The target is a DUF4325 domain-containing protein from Pseudomonadota, and the binder is a nanobody, a single antibody domain of 112 residues. Both chains are numbered sequentially from their first residue, so the binder's numbers may differ from standard antibody schemes. All structures and outcomes here are computed from modelled complexes of the two proteins, not measured in a laboratory.

Target sequence: MKPMMKTCNISIARDFSTVPAGRYATDGDVSGEVFRECLLRPVLLKGLQVTIDLDDTEGYGSSFLEEAFGGLVREGFTANQLKTMITFISHEDPSLIEEILTYIDDAQRNQH

Starting binder sequence: EVQLVESGGGLVQAGGSLRLSCVASGITVSTSLLAWYRQPPGNERDWVATIFRSRIFYADSVKGRFTVSRDNAKNTLYLQMNSLEPEDTATYYCWDSFSKIWGQGTLVTVSS

A model of the two together, with the target as the first chain:
Amino acid sequence: MKPMMKTCNISIARDFSTVPAGRYATDGDVSGEVFRECLLRPVLLKGLQVTIDLDDTEGYGSSFLEEAFGGLVREGFTANQLKTMITFISHEDPSLIEEILTYIDDAQRNQH
Amino acid sequence: EVQLVESGGGLVQAGGSLRLSCVASGITVSTSLLAWYRQPPGNERDWVATIFRSRIFYADSVKGRFTVSRDNAKNTLYLQMNSLEPEDTATYYCWDSFSKIWGQGTLVTVSS
């Protein structure tokens, strides 16, 4: 019997941009807010398990990552929900995973 | 006050076409991050498409059949639905990400 799992795979490089940059939608079309709202929120609202592949971009700025993932906490997801629902792939730079998780935890701690 | 009002739903035969409208007030559609969602009878709300500036993203189930567009002079978002299938039967909603406001929905029924 196969496990009953609904999963979604997102490659930032293939599905969004090889050059993600900026924090807010007003910074540009490849910013963290745009990624969050166009790709992350839709799948998370469906309750899907999400694998996010960070490889094959030209790199990530802290403001992109913080807005994309810490921003989900500000939008009403809890840190525990996000850690349960999201799996990261980052073979090129595994430290990005720790950085993202720190942003999620920090956003949870700063909810006021 | 932000308002989103959908219209254009109705009964259509499989293979047919329909164009939905979402008239917005309190926001400017040309600079807003807007999406179409649909809720099939007895099911959860599913993402259909998102538009922000020049970036448009579609769910796999509608790619090639549905097209999102805007008329900035009328402050209106459109969903052109072609090659409709019975599985497209749903209440269709317009969503504004920045204000977190849903429209009230318009029902589309696709008969075989």

The starting design sits over target helices and the loops beside them. In CDR1, Leu33 lies against target Val34 and Glu37. In CDR2, Thr50 touches Cys38, Phe52 covers Ala25 and Val34, and Phe57 rests among Phe16, Cys38 and Leu39. Between these two phenylalanines in sequence, the side chain of Arg55 hydrogen-bonds to the backbone of Phe16 and Asp29. In CDR3, Ser97 hydrogen-bonds to Glu37, Phe98 meets Ala25, and Lys100 pairs with Glu75 while lying close to the like-charged Arg41. Framework residue Trp47 adds a contact with Pro42. The surface is therefore mixed: greasy patches, with acidic and basic groups between them.

## Design 1: Arg55Met

The first change replaces the CDR2 arginine that hydrogen-bonds to the backbone of target Phe16 and Asp29 and also lies against Asp29. Methionine is long and flexible too, but uncharged.

Predicted affinity falls, and the working design remains the starting one. The model does not settle on a placement for Met55, so no new contacts can be read. A likely reason is that methionine cannot replace arginine's hydrogen bonds or its positive charge beside Asp29.

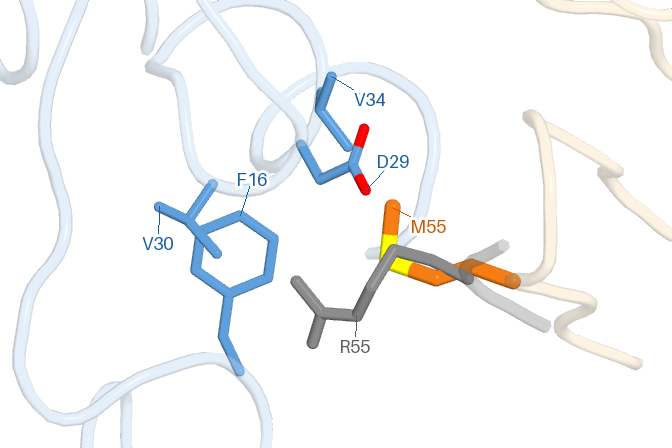
Arg55Met, with the old side chain in gray, the new one in orange and target residues Phe16, Asp29, Val30 and Val34 in blue. These views use one predicted model apiece and draw its polar contacts as dashes; the text goes by what most predictions agree on, which may be fewer bonds.

## Design 2: Arg53Lys and Ser97Asn

Two changes are made together. Arg53, in CDR2, only grazes target Ala25 and Thr26. Ser97, in CDR3, hydrogen-bonds to Glu37. Lysine keeps the positive charge at 53, while asparagine is a larger polar residue than serine.

This design is expected to be a stronger binder, and both changes carry forward. Lys53 now makes slight contact with Asp29, Asn97 keeps the hydrogen bond to Glu37, and the unchanged Arg55 gains contact with Phe16. Polar and positive groups plausibly suit these acidic neighbors, but the pair cannot be separated, so neither change earns the credit alone.

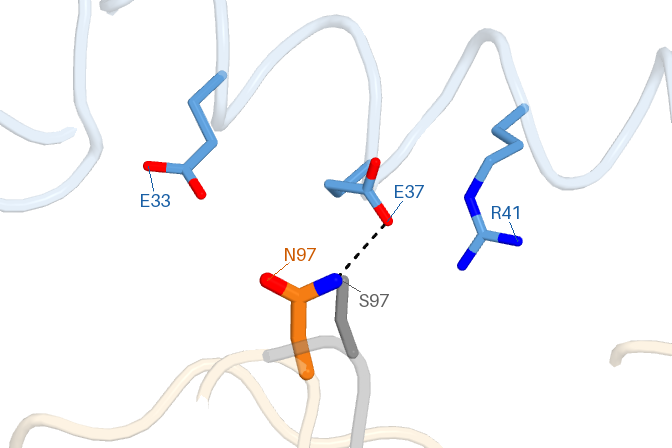
The Ser97Asn change, drawn with target residues Glu33, Glu37 and Arg41.

## Design 3: Leu33Lys and Asn97Lys

In the working design, Leu33 lies against target Glu37 and Cys38, and Asn97 hydrogen-bonds to Glu37. Both become lysine, bringing two positive charges near one acidic residue.

Predicted affinity falls by a large margin, so Leu33 and Asn97 stay. Neither lysine has a reliable modelled position. Attraction to Glu37 is evidently not enough in this prediction; one probable cost is placing a charge where Leu33 had offered a greasy surface to Cys38. Which lysine does more harm is unknown.

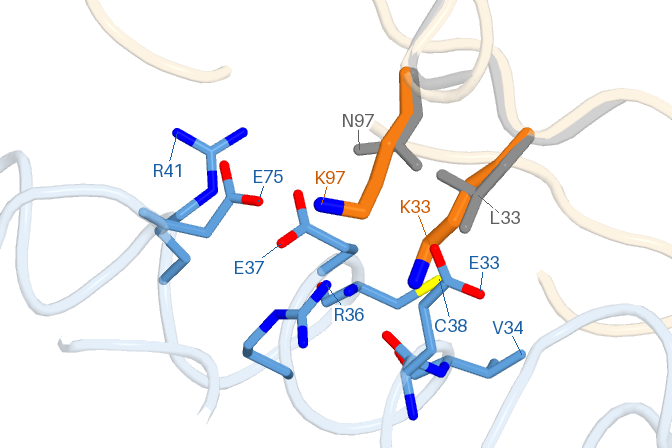
Leu33Lys and Asn97Lys laid onto the earlier design's pose, near target residues Glu37, Cys38 and Arg41.

## Design 4: Phe52Tyr

Phe52, in CDR2, covers target Ala25, Asp29 and Val34. Tyrosine keeps the aromatic ring and adds a hydroxyl group.

The result is a weaker predicted binder, and Phe52 is retained. Tyr52 keeps all three contacts and even gains a side-chain hydrogen bond to the backbone of Ala25. Elsewhere, though, Leu33 loses its contact with Cys38, and Lys100 is no longer close to Arg41. The lost greasy contact may outweigh the added hydrogen bond.

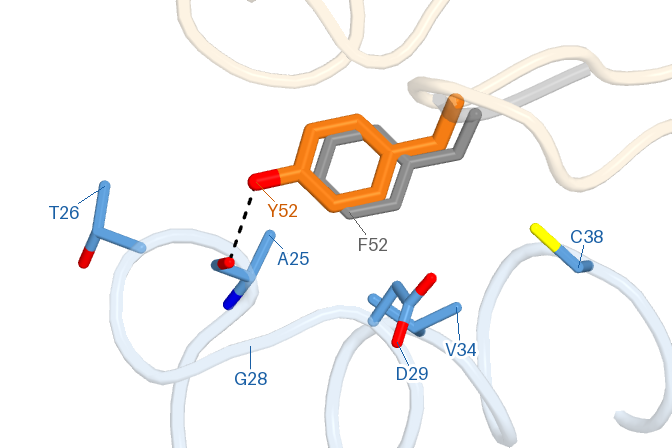
Phe52Tyr beside target residues Ala25, Asp29, Val34 and Cys38.

## Design 5: Arg55Glu

Arg55 still hydrogen-bonds to the backbone of target Phe16 and Asp29, and now lies against both residues. Glutamate reverses its charge.

Predicted affinity drops sharply, and the working design keeps Arg55. No dependable position emerges for Glu55. The probable reason is repulsion: a negative side chain replaces a positive one next to the acidic Asp29.

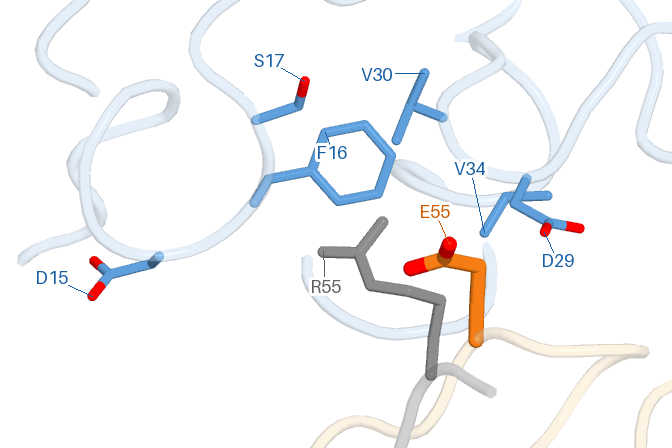
Arg55Glu near target residues Asp15, Phe16 and Asp29.

## Design 6: Phe57Asp and Ala59Gly

Phe57 fills a greasy area formed by target Phe16, Cys38 and Leu39. Ala59, two residues along in CDR2, makes only slight contact with Lys46. The first change swaps an aromatic ring for a small acid, and the second removes a methyl group.

This is expected to be a much weaker binder, and neither change is kept. The model gives no trustworthy placement for either residue. Putting a charge among greasy neighbors is a likely cause, although the share due to Gly59 cannot be isolated.

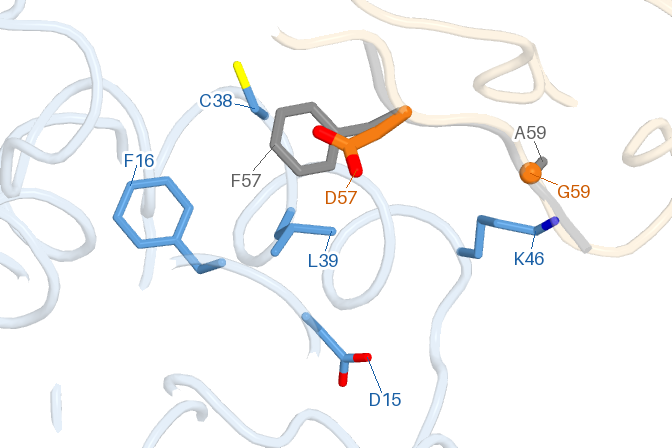
Phe57Asp and Ala59Gly laid onto the earlier design's pose, with target residues Phe16, Cys38, Leu39 and Lys46.

## Design 7: Leu33Phe and Phe98Leu

These changes exchange residue types between two loops. Leu33 touches target Glu37 and Cys38 from CDR1, and Phe98 touches Ala25 from CDR3. Position 33 becomes larger and aromatic, while position 98 loses its ring.

Predicted affinity falls steeply, leaving the working design as it was. Neither new side chain can be placed with confidence. Since both replacements remain greasy, size and shape probably matter as well as polarity, but the result does not show at which position.

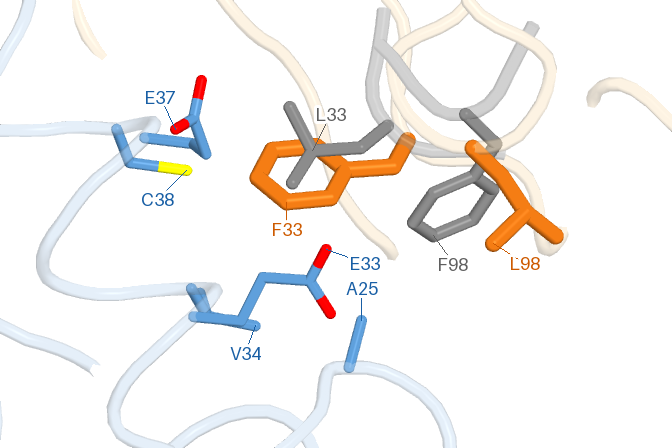
Leu33Phe and Phe98Leu near target residues Ala25, Glu37 and Cys38.

## Design 8: Leu33Val and Phe52Gly

Leu33, against target Glu37 and Cys38, is shortened to valine. Phe52, over Ala25, Asp29 and Val34, becomes glycine and so loses its side chain altogether.

A much weaker binder is predicted, and both original residues stay. The modelled interface is too uncertain to yield new contacts. The loss of the whole aromatic side chain at 52 is a natural suspect, though valine may contribute.

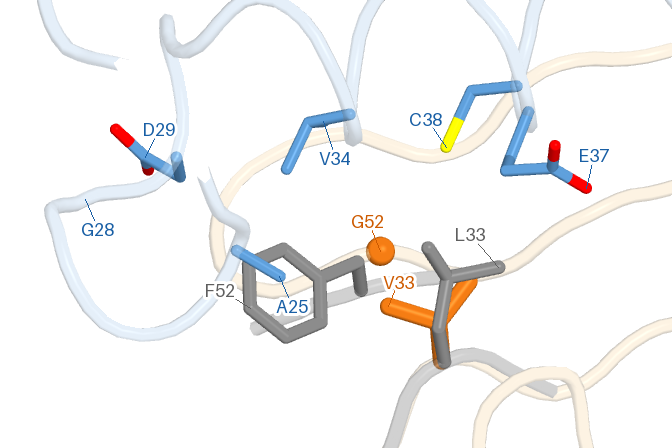
Leu33Val and Phe52Gly laid onto the earlier design's pose, around target residues Ala25, Val34 and Cys38.

## Design 9: Asn97Tyr and Phe98Asn

Two neighbors in CDR3 change. Asn97 hydrogen-bonds to target Glu37, and Phe98 lies against Ala25. Tyrosine brings bulk to 97, while asparagine brings polarity to 98.

Predicted affinity again falls by a large margin, and neither change is adopted. Neither residue finds a confident place in the model. Tyrosine may be too bulky beside Glu37, and asparagine offers Ala25 a less greasy partner; the two effects remain entangled.

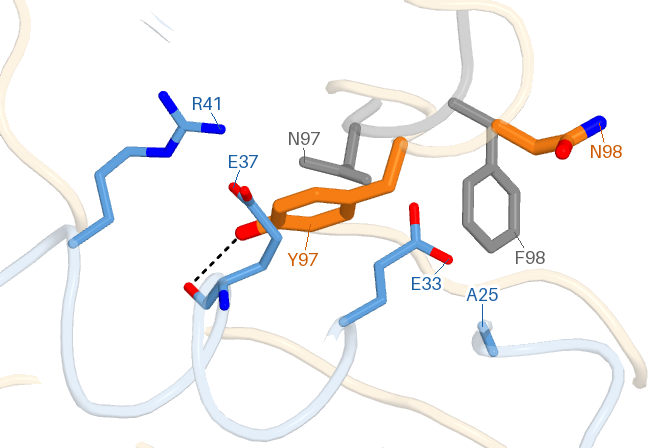
Asn97Tyr and Phe98Asn near target residues Ala25, Glu37 and Arg41.

## Design 10: Leu33Ile

Leu33 contacts target Glu37 and Cys38. Isoleucine has the same number of atoms and is just as greasy, but it branches closer to the backbone.

This design has the higher predicted affinity, and Ile33 joins the working design. The new side chain keeps its contact with Cys38 but no longer makes a steady one with Glu37. The contact list, shorter than before, does not explain the gain; a better fit of the branched shape is possible but unproven.

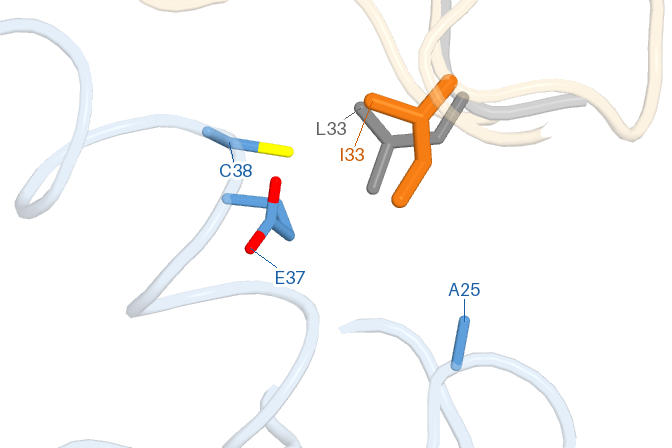
Leu33Ile with target residues Ala25, Glu37 and Cys38.

## Design 11: Phe52Arg and Trp95Leu

Phe52 covers target Ala25, Asp29 and Val34. Trp95, in CDR3, has no steady contact with the target. The changes put a long, charged side chain at 52 and a smaller greasy one at 95.

The design is expected to bind far more weakly, so Phe52 and Trp95 remain. No firm position is found for either replacement. Arginine's charge probably suits Ala25 and Val34 poorly, even with Asp29 nearby, but Leu95 could also be responsible.

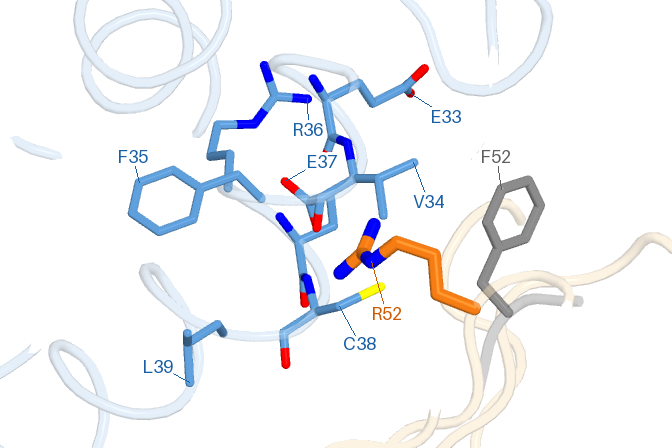
The Phe52Arg change laid onto the earlier design's pose, with target residues Val34, Glu37 and Cys38.

## Design 12: Arg55Phe

Arg55 hydrogen-bonds to the backbone of target Phe16 and Asp29 and touches both residues. Phenylalanine offers a large aromatic surface without charge.

Predicted affinity falls heavily, and Arg55 stays in place. Phe55 has no reliable pose. Greasy bulk beside Phe16 apparently does not make up for losing arginine's charge and hydrogen bonds.

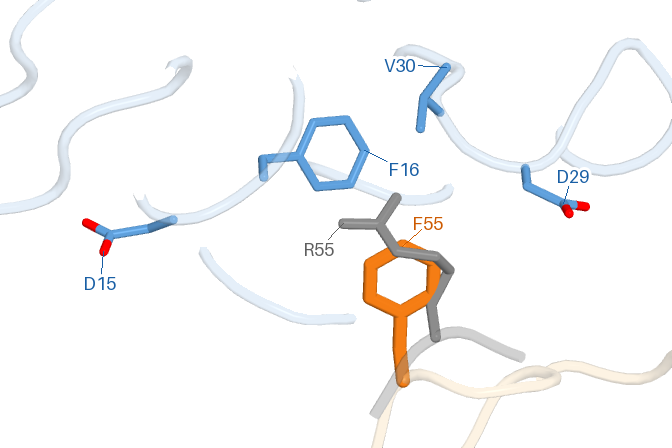
Arg55Phe near target residues Phe16, Asp29 and Val30.

## Design 13: Arg55Val

The same arginine, with the same hydrogen bonds and contacts at target Phe16 and Asp29, becomes valine, which is small and greasy.

Once more a much weaker binder is predicted, and the working design is unchanged. The model cannot place Val55 confidently. Valine is both too short to reach as arginine does and unable to form side-chain hydrogen bonds, which probably accounts for the loss.

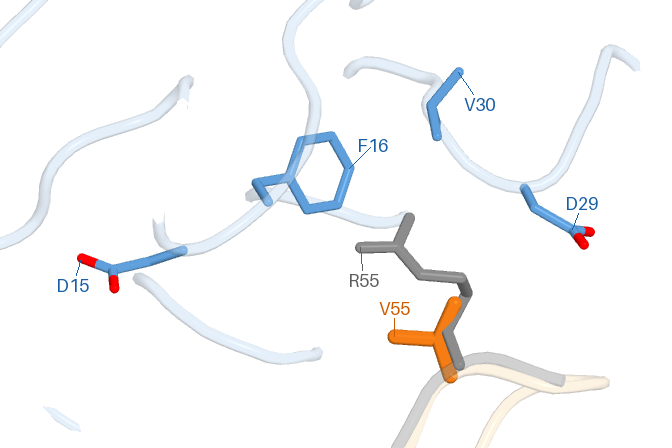
Arg55Val near target residues Asp15, Phe16 and Asp29.

## Design 14: Ile33Val and Phe52Tyr

Ile33 rests on target Cys38, and Phe52 covers Ala25, Asp29 and Val34. Valine trims a little greasy bulk, and tyrosine adds a hydroxyl group to the ring.

The predicted loss of affinity is large, and both changes are dropped. Neither side chain has a dependable modelled position. Tyr52 alone gave a smaller fall when residue 33 was leucine, so the smaller Val33 may add to the loss, but the different background prevents a firm conclusion.

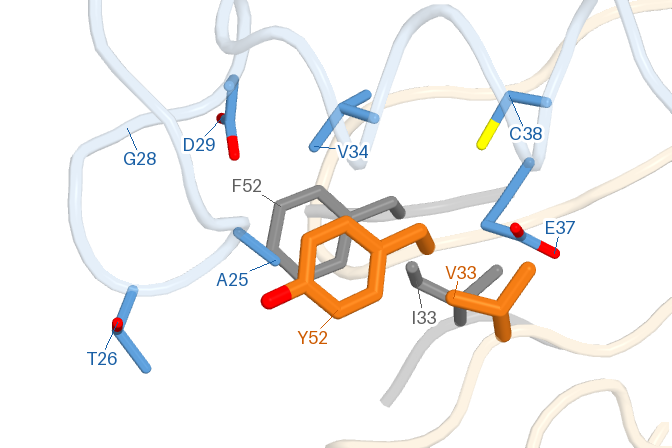
Ile33Val and Phe52Tyr with target residues Ala25, Asp29, Val34 and Cys38.

## Design 15: Arg55Phe and Lys100Asn

Arg55 holds the backbone of target Phe16 and Asp29. Lys100, in CDR3, forms a salt bridge with Glu75 while sitting near the like-charged Arg41. Both positive charges are removed.

Predicted affinity is far lower, so Arg55 and Lys100 are kept. The new contacts cannot be read with confidence. Phe55 alone already brought a large predicted fall, which may explain this one; the effect of Asn100 remains hidden.

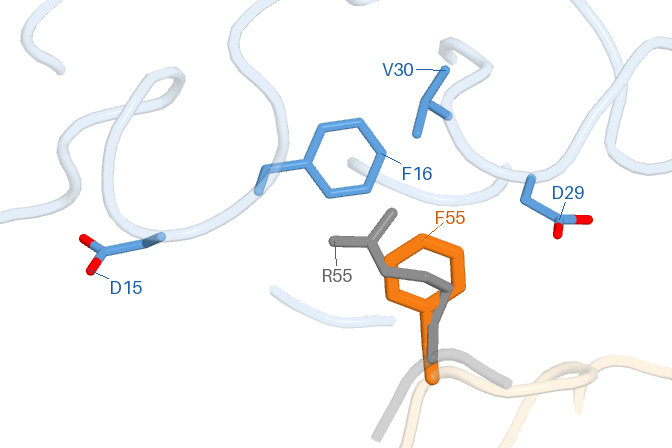
The Arg55Phe change of this pair, with target residues Phe16, Asp29 and Val30.

## Design 16: Phe52Ile

Phe52 continues to cover target Ala25, Asp29 and Val34. Isoleucine is greasy but smaller, and it has no ring.

A much weaker binder is expected, and Phe52 remains. Ile52 has no settled placement. Greasiness alone seems insufficient here, which suggests that the broad, flat ring is useful.

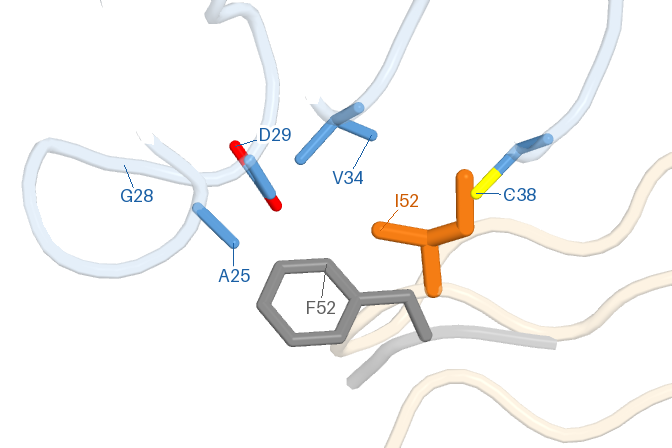
Phe52Ile laid onto the earlier design's pose, with target residues Ala25, Asp29 and Val34.

## Design 17: Ala59Phe

Ala59, near the end of CDR2, has no steady contact with the target in the working design. Phenylalanine puts a large aromatic ring there.

Predicted affinity rises, and Phe59 is carried forward. It now lies against target Lys46 and Leu48, while the unchanged Trp47 gains contact with Val43. The likely benefit is added greasy contact where alanine had left the surface largely uncovered.

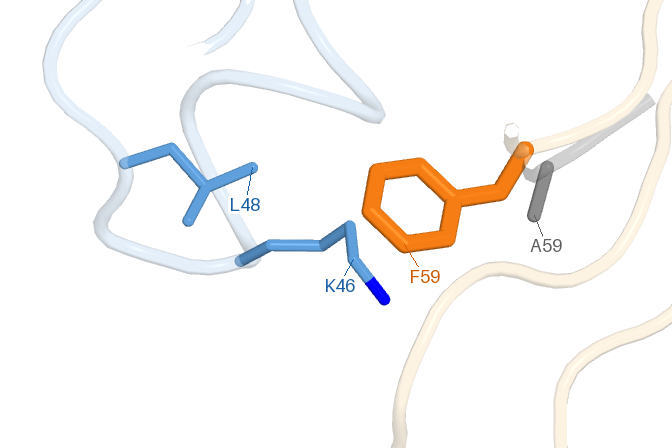
Ala59Phe with target residues Lys46 and Leu48.

## Design 18: Phe52Met

Phe52 is again the residue over target Ala25, Asp29 and Val34. Methionine is greasy and flexible, but not aromatic.

Predicted affinity falls by a wide margin, and Phe52 is kept. Met52 cannot be positioned reliably. As with isoleucine, the missing aromatic ring is the simplest explanation.

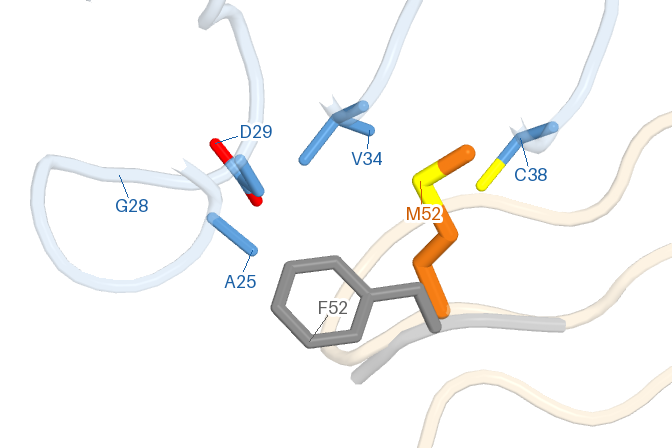
Phe52Met laid onto the earlier design's pose, with target residues Ala25, Asp29 and Val34.

## What this target wants from a binder

The best design is the one reached with Ala59Phe. It carries four changes from the start: Leu33Ile, Arg53Lys, Ala59Phe and Ser97Asn. Its predicted affinity is far higher than that of the starting design.

Final binder sequence: EVQLVESGGGLVQAGGSLRLSCVASGITVSTSILAWYRQPPGNERDWVATIFKSRIFYFDSVKGRFTVSRDNAKNTLYLQMNSLEPEDTATYYCWDNFSKIWGQGTLVTVSS

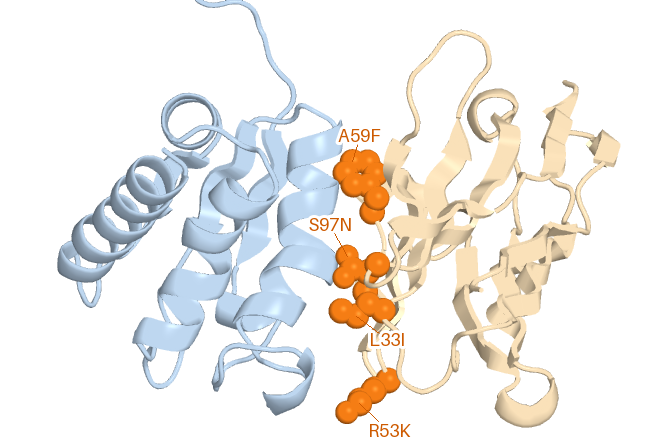
The whole final complex, with the target in pale blue, the binder in pale orange and the side chains that differ from the start shown as orange spheres.

The predictions favor a binder whose CDR2 carries most of the interface. At position 55 they favor arginine, which reaches the backbone of target Phe16 and Asp29; methionine, glutamate, phenylalanine and valine all lose predicted affinity. At 52 they favor phenylalanine over Ala25, Asp29 and Val34. Tyrosine is the mildest loss when tried alone, while isoleucine and methionine cost much more. At 59, a large aromatic residue that covers Lys46 and Leu48 is preferred to alanine.

Position 33 favors a greasy side chain of medium size against Cys38, with isoleucine ahead of leucine. Lysine, phenylalanine and valine appeared only in losing pairs, so the case against each is weaker. At 97, asparagine keeps a hydrogen bond to Glu37, but its benefit was seen only alongside Lys53. Phe57 suits the greasy area around Phe16, Cys38 and Leu39, and an acid there looks unwise, though it was tested only with Gly59.

Other contacts in the final model are reasonable to preserve but were never tested alone: Asp46 with Lys46, Trp47 with Pro42, Val43 and Lys46, Thr50 with Cys38, and Lys100 with Glu75. Overall, the predictions favor aromatic and greasy side chains on the greasy patches and positive or polar groups beside Asp29 and Glu37. They advise against removing the arginine at 55 or the aromatic ring at 52.